Antibody Fv variants against a bacterial carboxymuconolactone decarboxylase-like protein

The target was a bacterial protein containing a carboxymuconolactone decarboxylase-like domain. Its site comprised a helical surface rich in histidine and glutamate, flanked by loops near both ends of the chain.

Target sequence: MKHHKIVSNARELFGDIAPTFVRYSEEVLFEDVWRREQLSLRERSLLTVSALVAGGLTEQLHYHLHLAQENGLTEEELIEAMTHLAFYAGWPRAAAAIQVAKDVFQGNTEG

Starting Fv: VH: QVQLQESGPGLVKPSQTLSLTCSFSGFPLNTNSIGIGWIRQPSGKGLEWLAYIQADDKTFYNPSLKSRLTISKDTSKNQVSLKITSVTAADTAVYFCARFDNFSIDYWGQGTLVTVSS VL: DIQMTQSTSSLSASVGDRVTITCRASQRLYYLVAWYQQKPGKAVKLLIYYSSQLESGVPSRFSGSGSGTDYTLTISSLQQEDFATYFCQQTLRRPPTFGQGTKLEIK

Backbone model:
Amino acid sequence: MKHHKIVSNARELFGDIAPTFVRYSEEVLFEDVWRREQLSLRERSLLTVSALVAGGLTEQLHYHLHLAQENGLTEEELIEAMTHLAFYAGWPRAAAAIQVAKDVFQGNTEG
Amino acid sequence: QVQLQESGPGLVKPSQTLSLTCSFSGFPLNTNSIGIGWIRQPSGKGLEWLAYIQADDKTFYNPSLKSRLTISKDTSKNQVSLKITSVTAADTAVYFCARFDNFSIDYWGQGTLVTVSS
Amino acid sequence: DIQMTQSTSSLSASVGDRVTITCRASQRLYYLVAWYQQKPGKAVKLLIYYSSQLESGVPSRFSGSGSGTDYTLTISSLQQEDFATYFCQQTLRRPPTFGQGTKLEIK
């Protein structure tokens, strides 16, 4: 599976003020670190989601939940990870992450 | 190259079941990172998502239409089918088969017109 | 359901013009927006995903931007082949919902 959807919005958002940050995000983070084979894309997504949950960084979590599913994590696995992290990262941060997951996963369907 | 092609009846009478088939090629449906689904567009109107199916047979439906919709796939034939029961004139539309990923709908079929008329 | 509104249903412009089409969501989308081009008798074409990412094979005159609830598609120098209807779509959650479309007419 090609991972062409592993992309950064940093150039559009910060290219005029933070060109070095953008270059490192694009060339190092997304084009090198994410492509290293020591961890699979699935494992890297789980690690990244876990760091965002633990840091309370919900703005970036919307993107990374979509990317995690692209990389093979199920909605059920992602909810399990957040539930696990309640015991290590704190209940309020896990709850905030679960609210983001509710916004992303659960539309208005009964499934 | 990715291709999706819709096949359908063209004309359906009210109260009958509309059956549509999407034949796809150029990619395998073997990962839940992509799926095949259906979108419709009544004449001169906007686009309405109907249903989506993933490789593991997990299905998702537009809640406003869920009681009338059934989506399924036949992996051996590279086909995805949609059934809409109890059709009315409001179901007259162009029906598109499309490939979904987690960020967009990256490939669409040409669409097939279905008219519900007595 | 997340409502997507394209306030302009029809827009006229000349070849070479810079054109901007807007889309407003009923809640924040966190850049999870796609843009599509529809021409009569043709398959719908993905232009932009994740607010600003250009799909492969799409001309560089197309660009996307926005944040929060307000997103835009821009064509920097309009060409005759760009007359079409343009739809935004939220990709945050199911059901994915579309704006009603903006028809771009070229004089």

All structures and effects on binding were computed predictions, best read as plausible estimates rather than measurements. Binder residues carry H: (heavy chain) or L: (light chain), and unprefixed residues belong to the target. Numbering is sequential along each chain. Each trial modified the current lead, initially the starting Fv.

Trial 1. With H:p.Ser33Ala in CDR-H1 and L:p.Leu92Tyr in CDR-L3, predicted affinity rose. H:Ala33 lay against Glu70, as the serine had. L:Tyr92 kept the backbone hydrogen bond to His66, added a hydrogen bond to His62, and packed against His62, Asp103 and Val104. The larger, hydroxyl-bearing ring plausibly suited this partly polar patch, although the two changes were not separated. Both were carried forward.

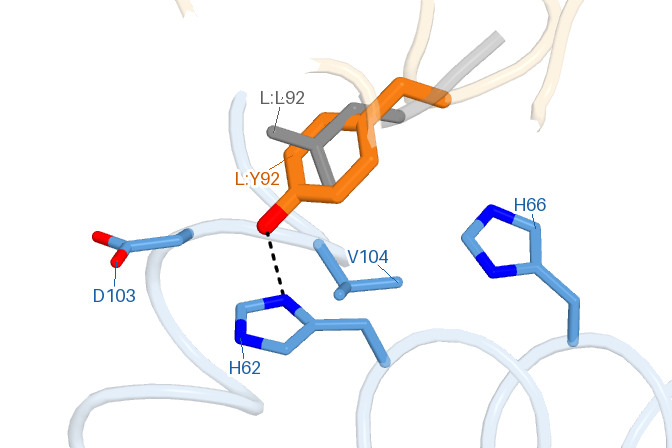
L:p.Leu92Tyr, with the old side chain gray, the new one orange, and target residues His62, His66, Asp103 and Val104 blue. Each close-up shows one of several predicted models, with close polar atoms joined by dashes; the text goes by what most predictions agree on, which may be fewer bonds.

Trial 2. Combining H:p.Thr59Lys in CDR-H2 with the reversion L:p.Tyr92Leu was inferior by the score. Leucine still touched His62 but gave up the hydrogen bond to it and the packing against Asp103 and Val104. H:Thr59 had only grazed Gly111, and lysine found no steady partner. The missing ring seemed the likelier cause, and neither change was kept.

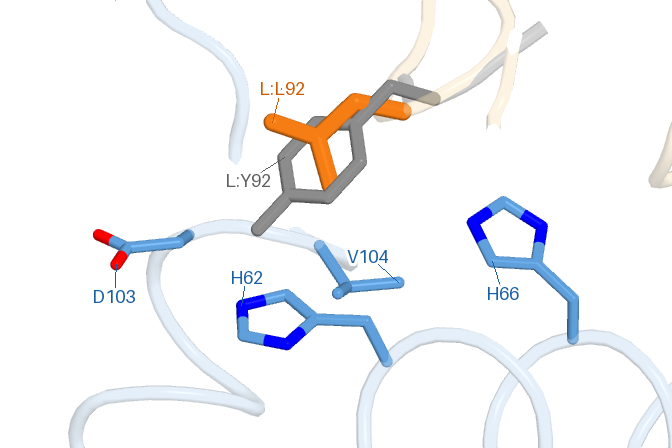
L:p.Tyr92Leu beside target residues His62, His66, Asp103 and Val104.

Trial 3. After L:p.Tyr31Ile and L:p.Leu32Phe in CDR-L1, predicted affinity fell. L:Ile31 exchanged contact with Leu13 for Asn9, Glu12 and Tyr63, while L:Phe32 reached Tyr63 as well as His66. However, H:Ala33 and H:Asp101 no longer rested against Glu70, suggesting that the new contacts came at the expense of heavy-chain fit. The current lead stood.

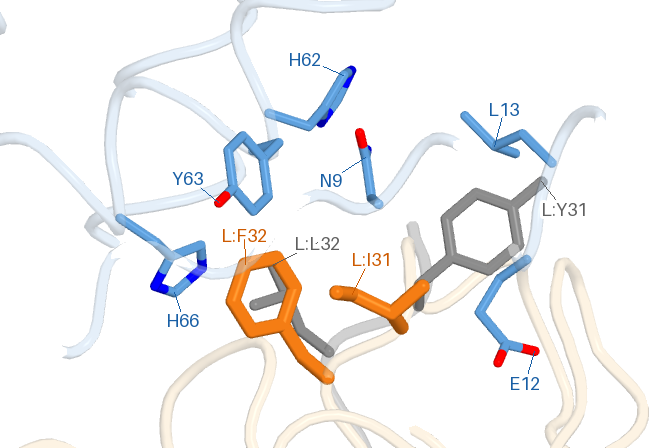
L:p.Tyr31Ile and L:p.Leu32Phe with Asn9, Glu12, Leu13, His62, Tyr63 and His66 of the target.

Trial 4. The pair H:p.Ala33Lys and H:p.Lys58Tyr was far inferior by the score and was dropped. In the current lead, H:Ala33 touched Glu70 and H:Lys58 of CDR-H2 formed a salt bridge with Glu76. The variant could not be placed reliably on the target, so crowding at the first position and loss of charge at the second remained conjectures.

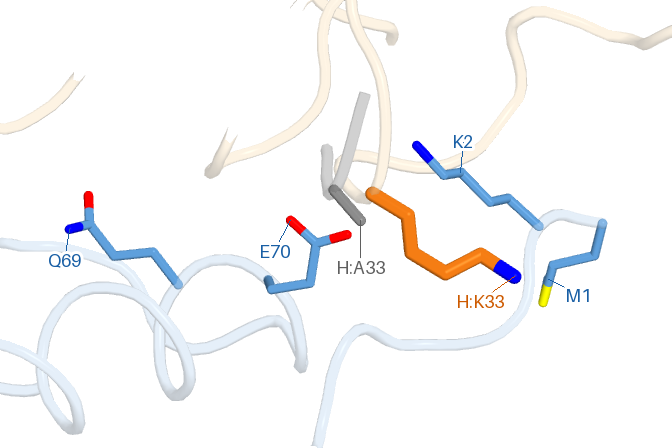
H:p.Ala33Lys, laid onto the earlier design's pose, near target residues Met1, Lys2, Gln69 and Glu70.

Trial 5. On its own, L:p.Tyr92Thr made predicted affinity fall sharply. Threonine only brushed Asp103 and Val104 and lost the tyrosine's hydrogen bonds to His62 and His66. Neighboring L:Arg93 also lost its bond to the Asp103 backbone. A short, branched side chain apparently could not span this patch, and tyrosine was retained.

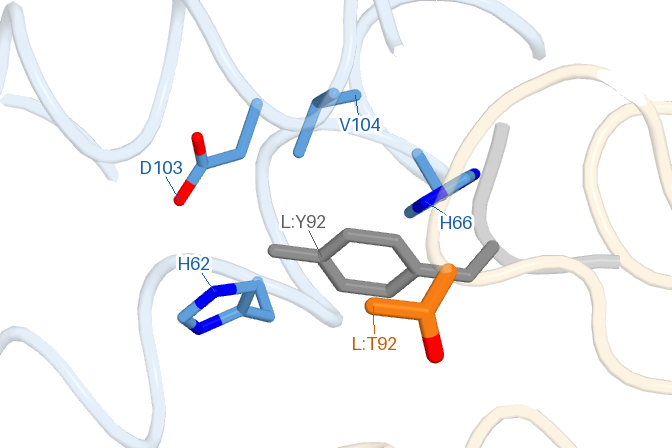
L:p.Tyr92Thr with target residues His62, His66, Asp103 and Val104.

Trial 6. H:p.Phe103Val in CDR-H3 and L:p.Arg28Tyr in CDR-L1 gave a variant far inferior by the score. H:Phe103 had nestled among Lys5, Tyr63, His66 and Leu67, and L:Arg28 had formed a salt bridge with Glu59. No dependable arrangement emerged for the variant. Reduced hydrophobic bulk, the lost charge or both could have been responsible, and neither change was adopted.

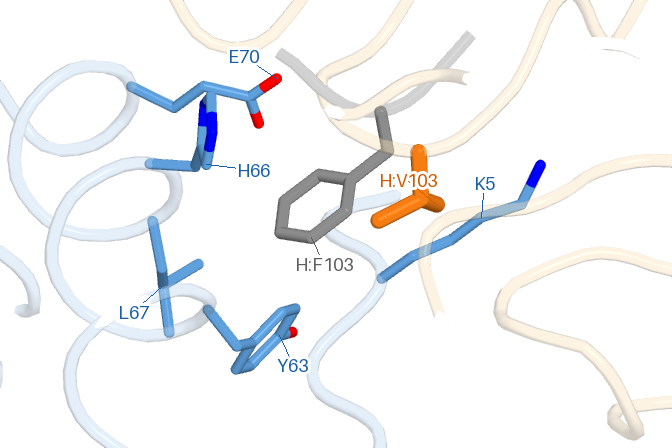
H:p.Phe103Val among target residues Lys5, Tyr63, His66, Leu67 and Glu70.

Trial 7. When H:p.Thr59Lys accompanied H:p.Asn102Gly in CDR-H3, predicted affinity fell. H:Asn102 had packed against Gln69 and Glu70 and hydrogen-bonded to the latter, whereas glycine merely skimmed His66. H:Lys59 made only marginal contact with Thr109 and Glu110. Removing the asparagine side chain may have cost packing and loosened the loop, though the lysine could have contributed. Both were discarded.

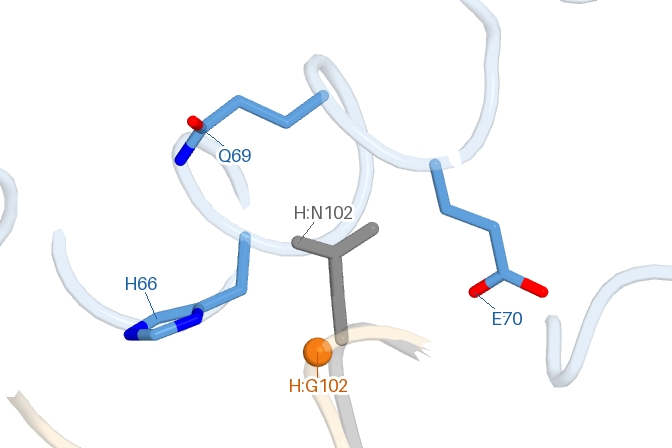
H:p.Asn102Gly beside target residues His66, Gln69 and Glu70.

Trial 8. L:p.Arg93Gln in CDR-L3 left predicted affinity about the same. Glutamine preserved the hydrogen bond to the Asp103 backbone but lost the arginine's contacts with Gln106. Those contacts and the positive charge therefore appeared dispensable. The current lead kept its arginine.

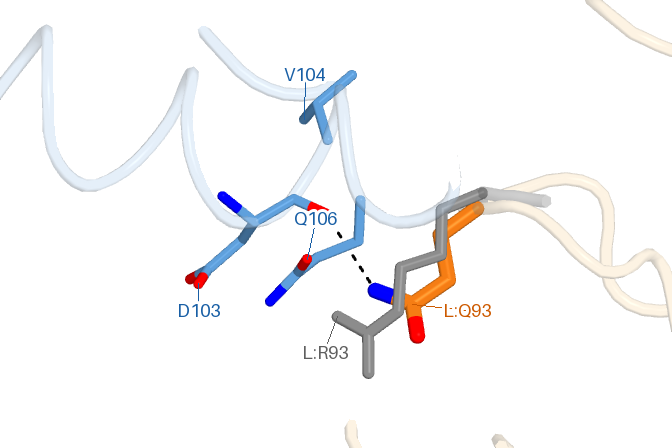
L:p.Arg93Gln near target residues Asp103, Val104 and Gln106.

Trial 9. With H:p.Phe60His in CDR-H2 and H:p.Phe103Glu, predicted affinity fell steeply. H:Glu103 lost the ring's packing against Lys5, Tyr63, His66 and Leu67 and, despite a backbone hydrogen bond to Glu70, put a negative charge beside that acid. H:His60 scarcely reached Asn108, where phenylalanine had packed. Lost packing and repulsion were plausible causes, and the pair was rejected.

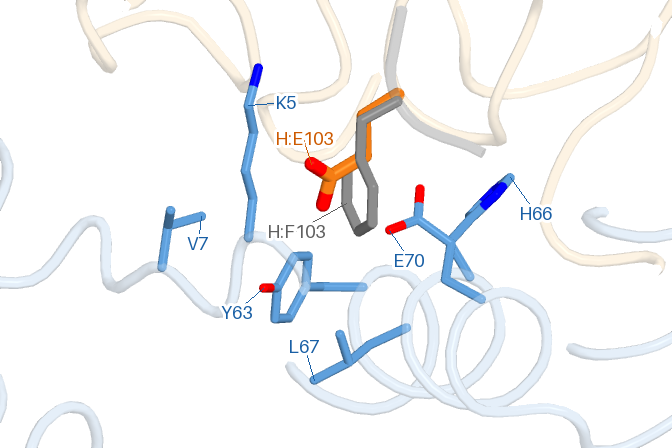
H:p.Phe103Glu with target residues Lys5, Val7, Tyr63, His66, Leu67 and Glu70.

Trial 10. H:p.Arg99Lys in CDR-H3 together with L:p.Tyr50Lys in CDR-L2 was inferior by the score. H:Lys99 no longer sat near the like-charged Lys2. L:Lys50 touched and hydrogen-bonded to Tyr63 but lost the tyrosine's contacts with Val7 and Asn9. That loss may have outweighed any relief from repulsion. Neither change was retained.

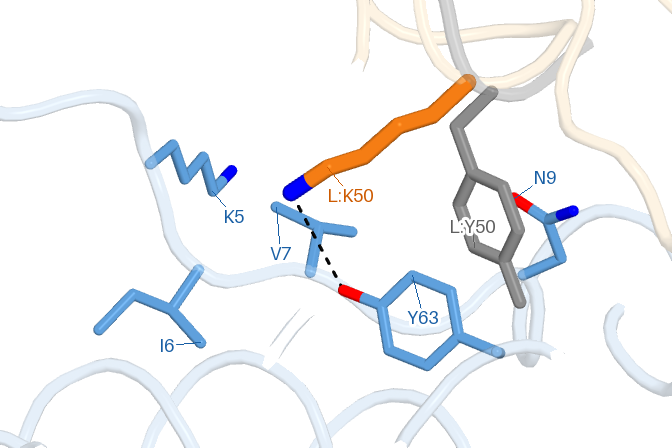
L:p.Tyr50Lys beside target residues Lys5, Ile6, Val7, Asn9 and Tyr63.

Trial 11. Following the single change L:p.Tyr50Asn, predicted affinity fell. Packing against Val7, Asn9 and Tyr63 dwindled to glancing contact, and CDR-H3 lost contacts with Gln69 and Glu70. New CDR-L3 interactions with Asp103 did not compensate. As with lysine, the result suggested that this surface preferred a broad ring, and L:Tyr50 stayed.

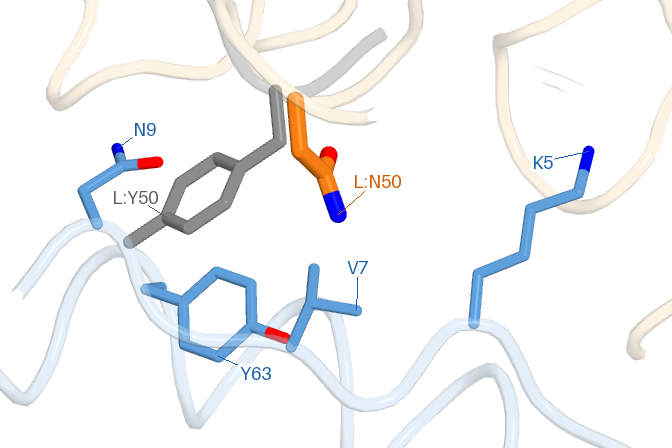
L:p.Tyr50Asn near target residues Lys5, Val7, Asn9 and Tyr63.

Trial 12. H:p.Thr59Asp was roughly equivalent by the score and was not adopted. Threonine had grazed Gly111, and aspartate similarly grazed Glu110. Neither engaged the target's C-terminal tail firmly here, which probably explained the tolerance for an added negative charge.

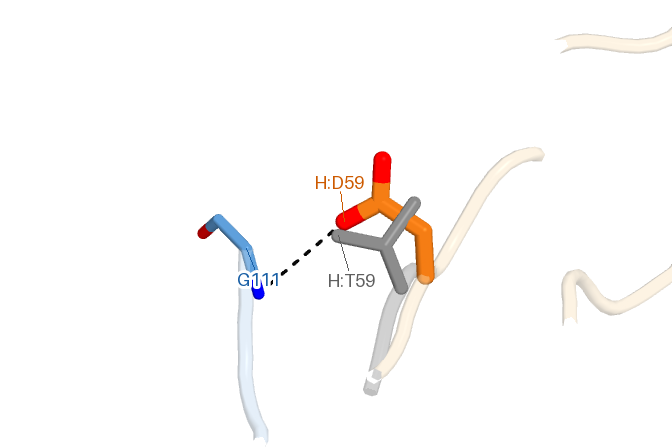
H:p.Thr59Asp with Gly111 of the target.

Trial 13. With L:p.Tyr31Gly alone, predicted affinity rose. Tyrosine had rested against Leu13, whereas glycine made no lasting contact, and L:Ser52 lost its hydrogen bond to Glu12. The contacts did not explain the gain, although reduced crowding or greater backbone freedom in CDR-L1 was possible. This variant became the current lead.

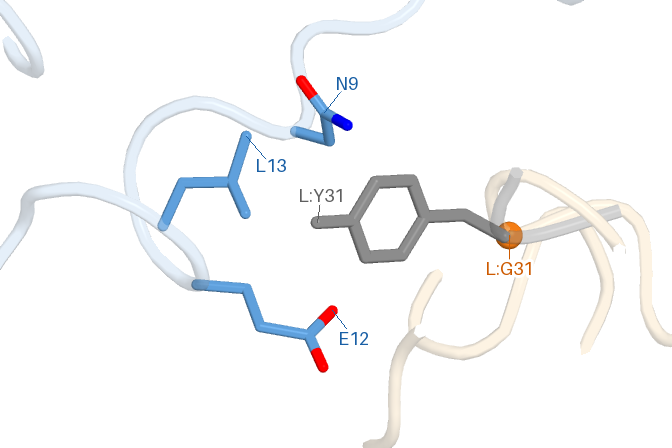
L:p.Tyr31Gly near target residues Asn9, Glu12 and Leu13.

Trial 14. H:p.Asn102Arg left predicted affinity essentially unchanged. Arginine maintained the packing against Gln69 and Glu70 and the backbone hydrogen bond to Glu70, and also reached His66. It lost the asparagine's side-chain hydrogen bond and formed no salt bridge, suggesting that packing mattered more here than a particular polar group. The change was not carried forward.

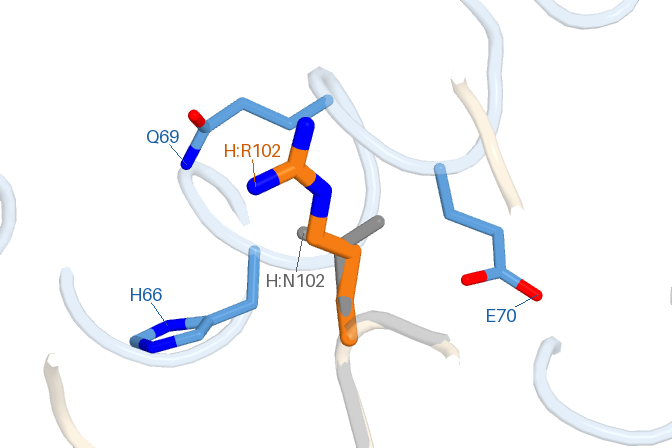
H:p.Asn102Arg with target residues His66, Gln69 and Glu70.

Trial 15. The combination of H:p.Phe60Ala and L:p.Tyr30Arg was far inferior by the score. H:Phe60 had lain against Thr109 and Glu110, and L:Tyr30 of CDR-L1 against Glu59 and His62. The variant's placement was too uncertain to interpret. Losing either ring may have mattered, even though arginine could in principle pair with Glu59. The current lead was unchanged.

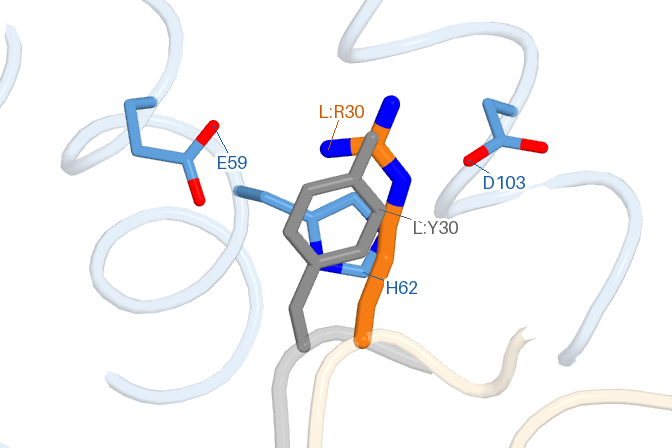
L:p.Tyr30Arg beside target residues Glu59, His62 and Asp103.

Trial 16. After H:p.Ala33Arg and the CDR-L2 change L:p.Ser51Lys, predicted affinity fell. H:Arg33 added a salt bridge with Glu70 and contact with Met1. L:Lys51 touched Asn9 and paired with Glu12, where serine had lacked a steady partner. Meanwhile, L:Arg94 lost its bridge to Glu75 and L:Arg93 its packing against Val104. The new ion pairs perhaps failed to repay these losses and the cost of shedding water, and both changes were dropped.

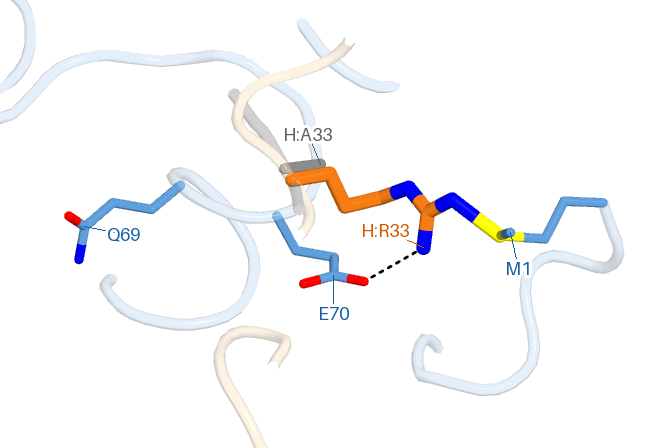
H:p.Ala33Arg near target residues Met1, Gln69 and Glu70.

Trial 17. H:p.Asn102Tyr with L:p.Ser51Leu was superior by the score. H:Tyr102 lost the asparagine's side-chain hydrogen bond but kept the backbone bond to Glu70 and the packing against Gln69 and Glu70. Unlike serine, L:Leu51 packed against Asn9, and L:Ser52 gained a hydrogen bond to that residue. Broader uncharged surfaces may have improved the fit, but neither change was tested alone. Both entered the current lead.

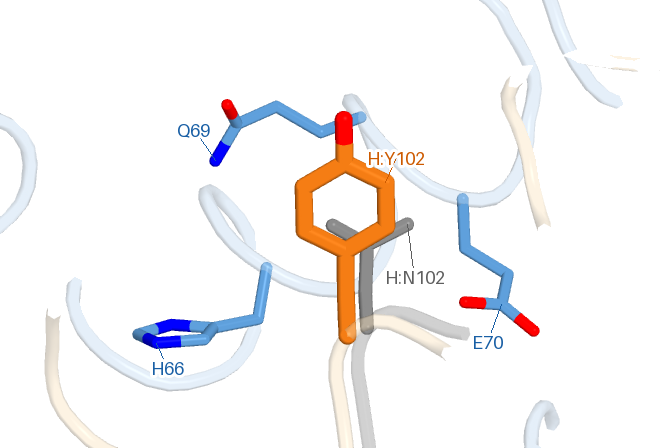
H:p.Asn102Tyr beside target residues His66, Gln69 and Glu70.

Trial 18. When H:p.Phe60Thr was paired with L:p.Tyr92Asn, predicted affinity fell. H:Thr60 lost the ring's contact with Glu110. L:Asn92 preserved the hydrogen bonds to His62 and His66 but not the packing against His62, Asp103 and Val104. Hydrogen bonding alone seemed an incomplete substitute for tyrosine, although the heavy-chain change could also have contributed. Neither was kept.

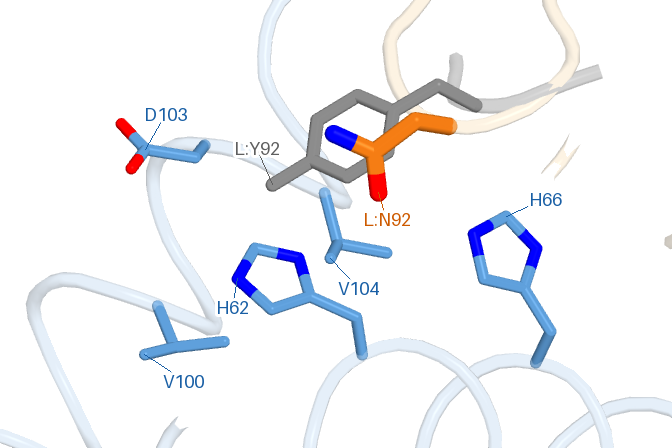
L:p.Tyr92Asn with target residues His62, His66, Val100, Asp103 and Val104.

The highest-ranked design was that of trial 17, carrying H:p.Ser33Ala, H:p.Asn102Tyr, L:p.Tyr31Gly, L:p.Ser51Leu and L:p.Leu92Tyr. Its predicted affinity was far above that of the starting Fv, and its interface was modelled with confidence.

Final Fv: VH: QVQLQESGPGLVKPSQTLSLTCSFSGFPLNTNAIGIGWIRQPSGKGLEWLAYIQADDKTFYNPSLKSRLTISKDTSKNQVSLKITSVTAADTAVYFCARFDYFSIDYWGQGTLVTVSS VL: DIQMTQSTSSLSASVGDRVTITCRASQRLYGLVAWYQQKPGKAVKLLIYYLSQLESGVPSRFSGSGSGTDYTLTISSLQQEDFATYFCQQTYRRPPTFGQGTKLEIK

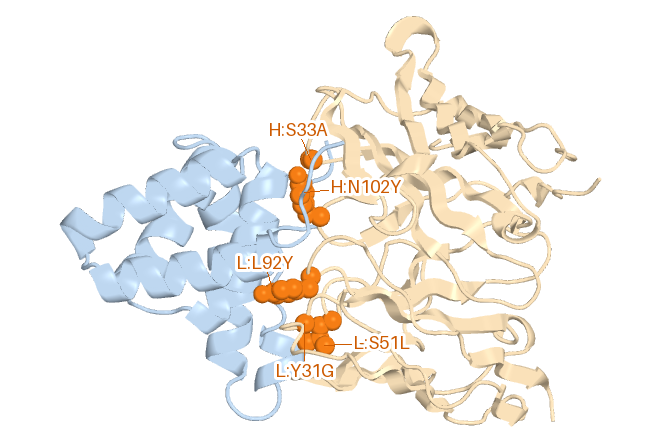
The whole final complex, with the target pale blue, the binder pale orange, and side chains differing from the start as orange spheres.

Overall, the predictions favored aromatic packing along the target helix from Glu59 to Glu70 and on its flanks. Single changes supported L:Tyr92, spanning His62, Asp103 and Val104, and L:Tyr50, covering Val7, Asn9 and Tyr63. Paired changes pointed less directly to a large hydrophobic ring at H:103, rings at L:30 and H:60, and positive charges at L:28 and H:58 facing target glutamates. Around these positions, the preferred combination was glycine at L:31, a small residue at H:33, leucine at L:51, and a side chain at H:102 large enough to cover Gln69 and Glu70. The predictions argued against shrinking or charging the main aromatic contacts, placing an acid at H:103 beside Glu70, or adding long basic residues at H:33 and L:51 merely to gain salt bridges.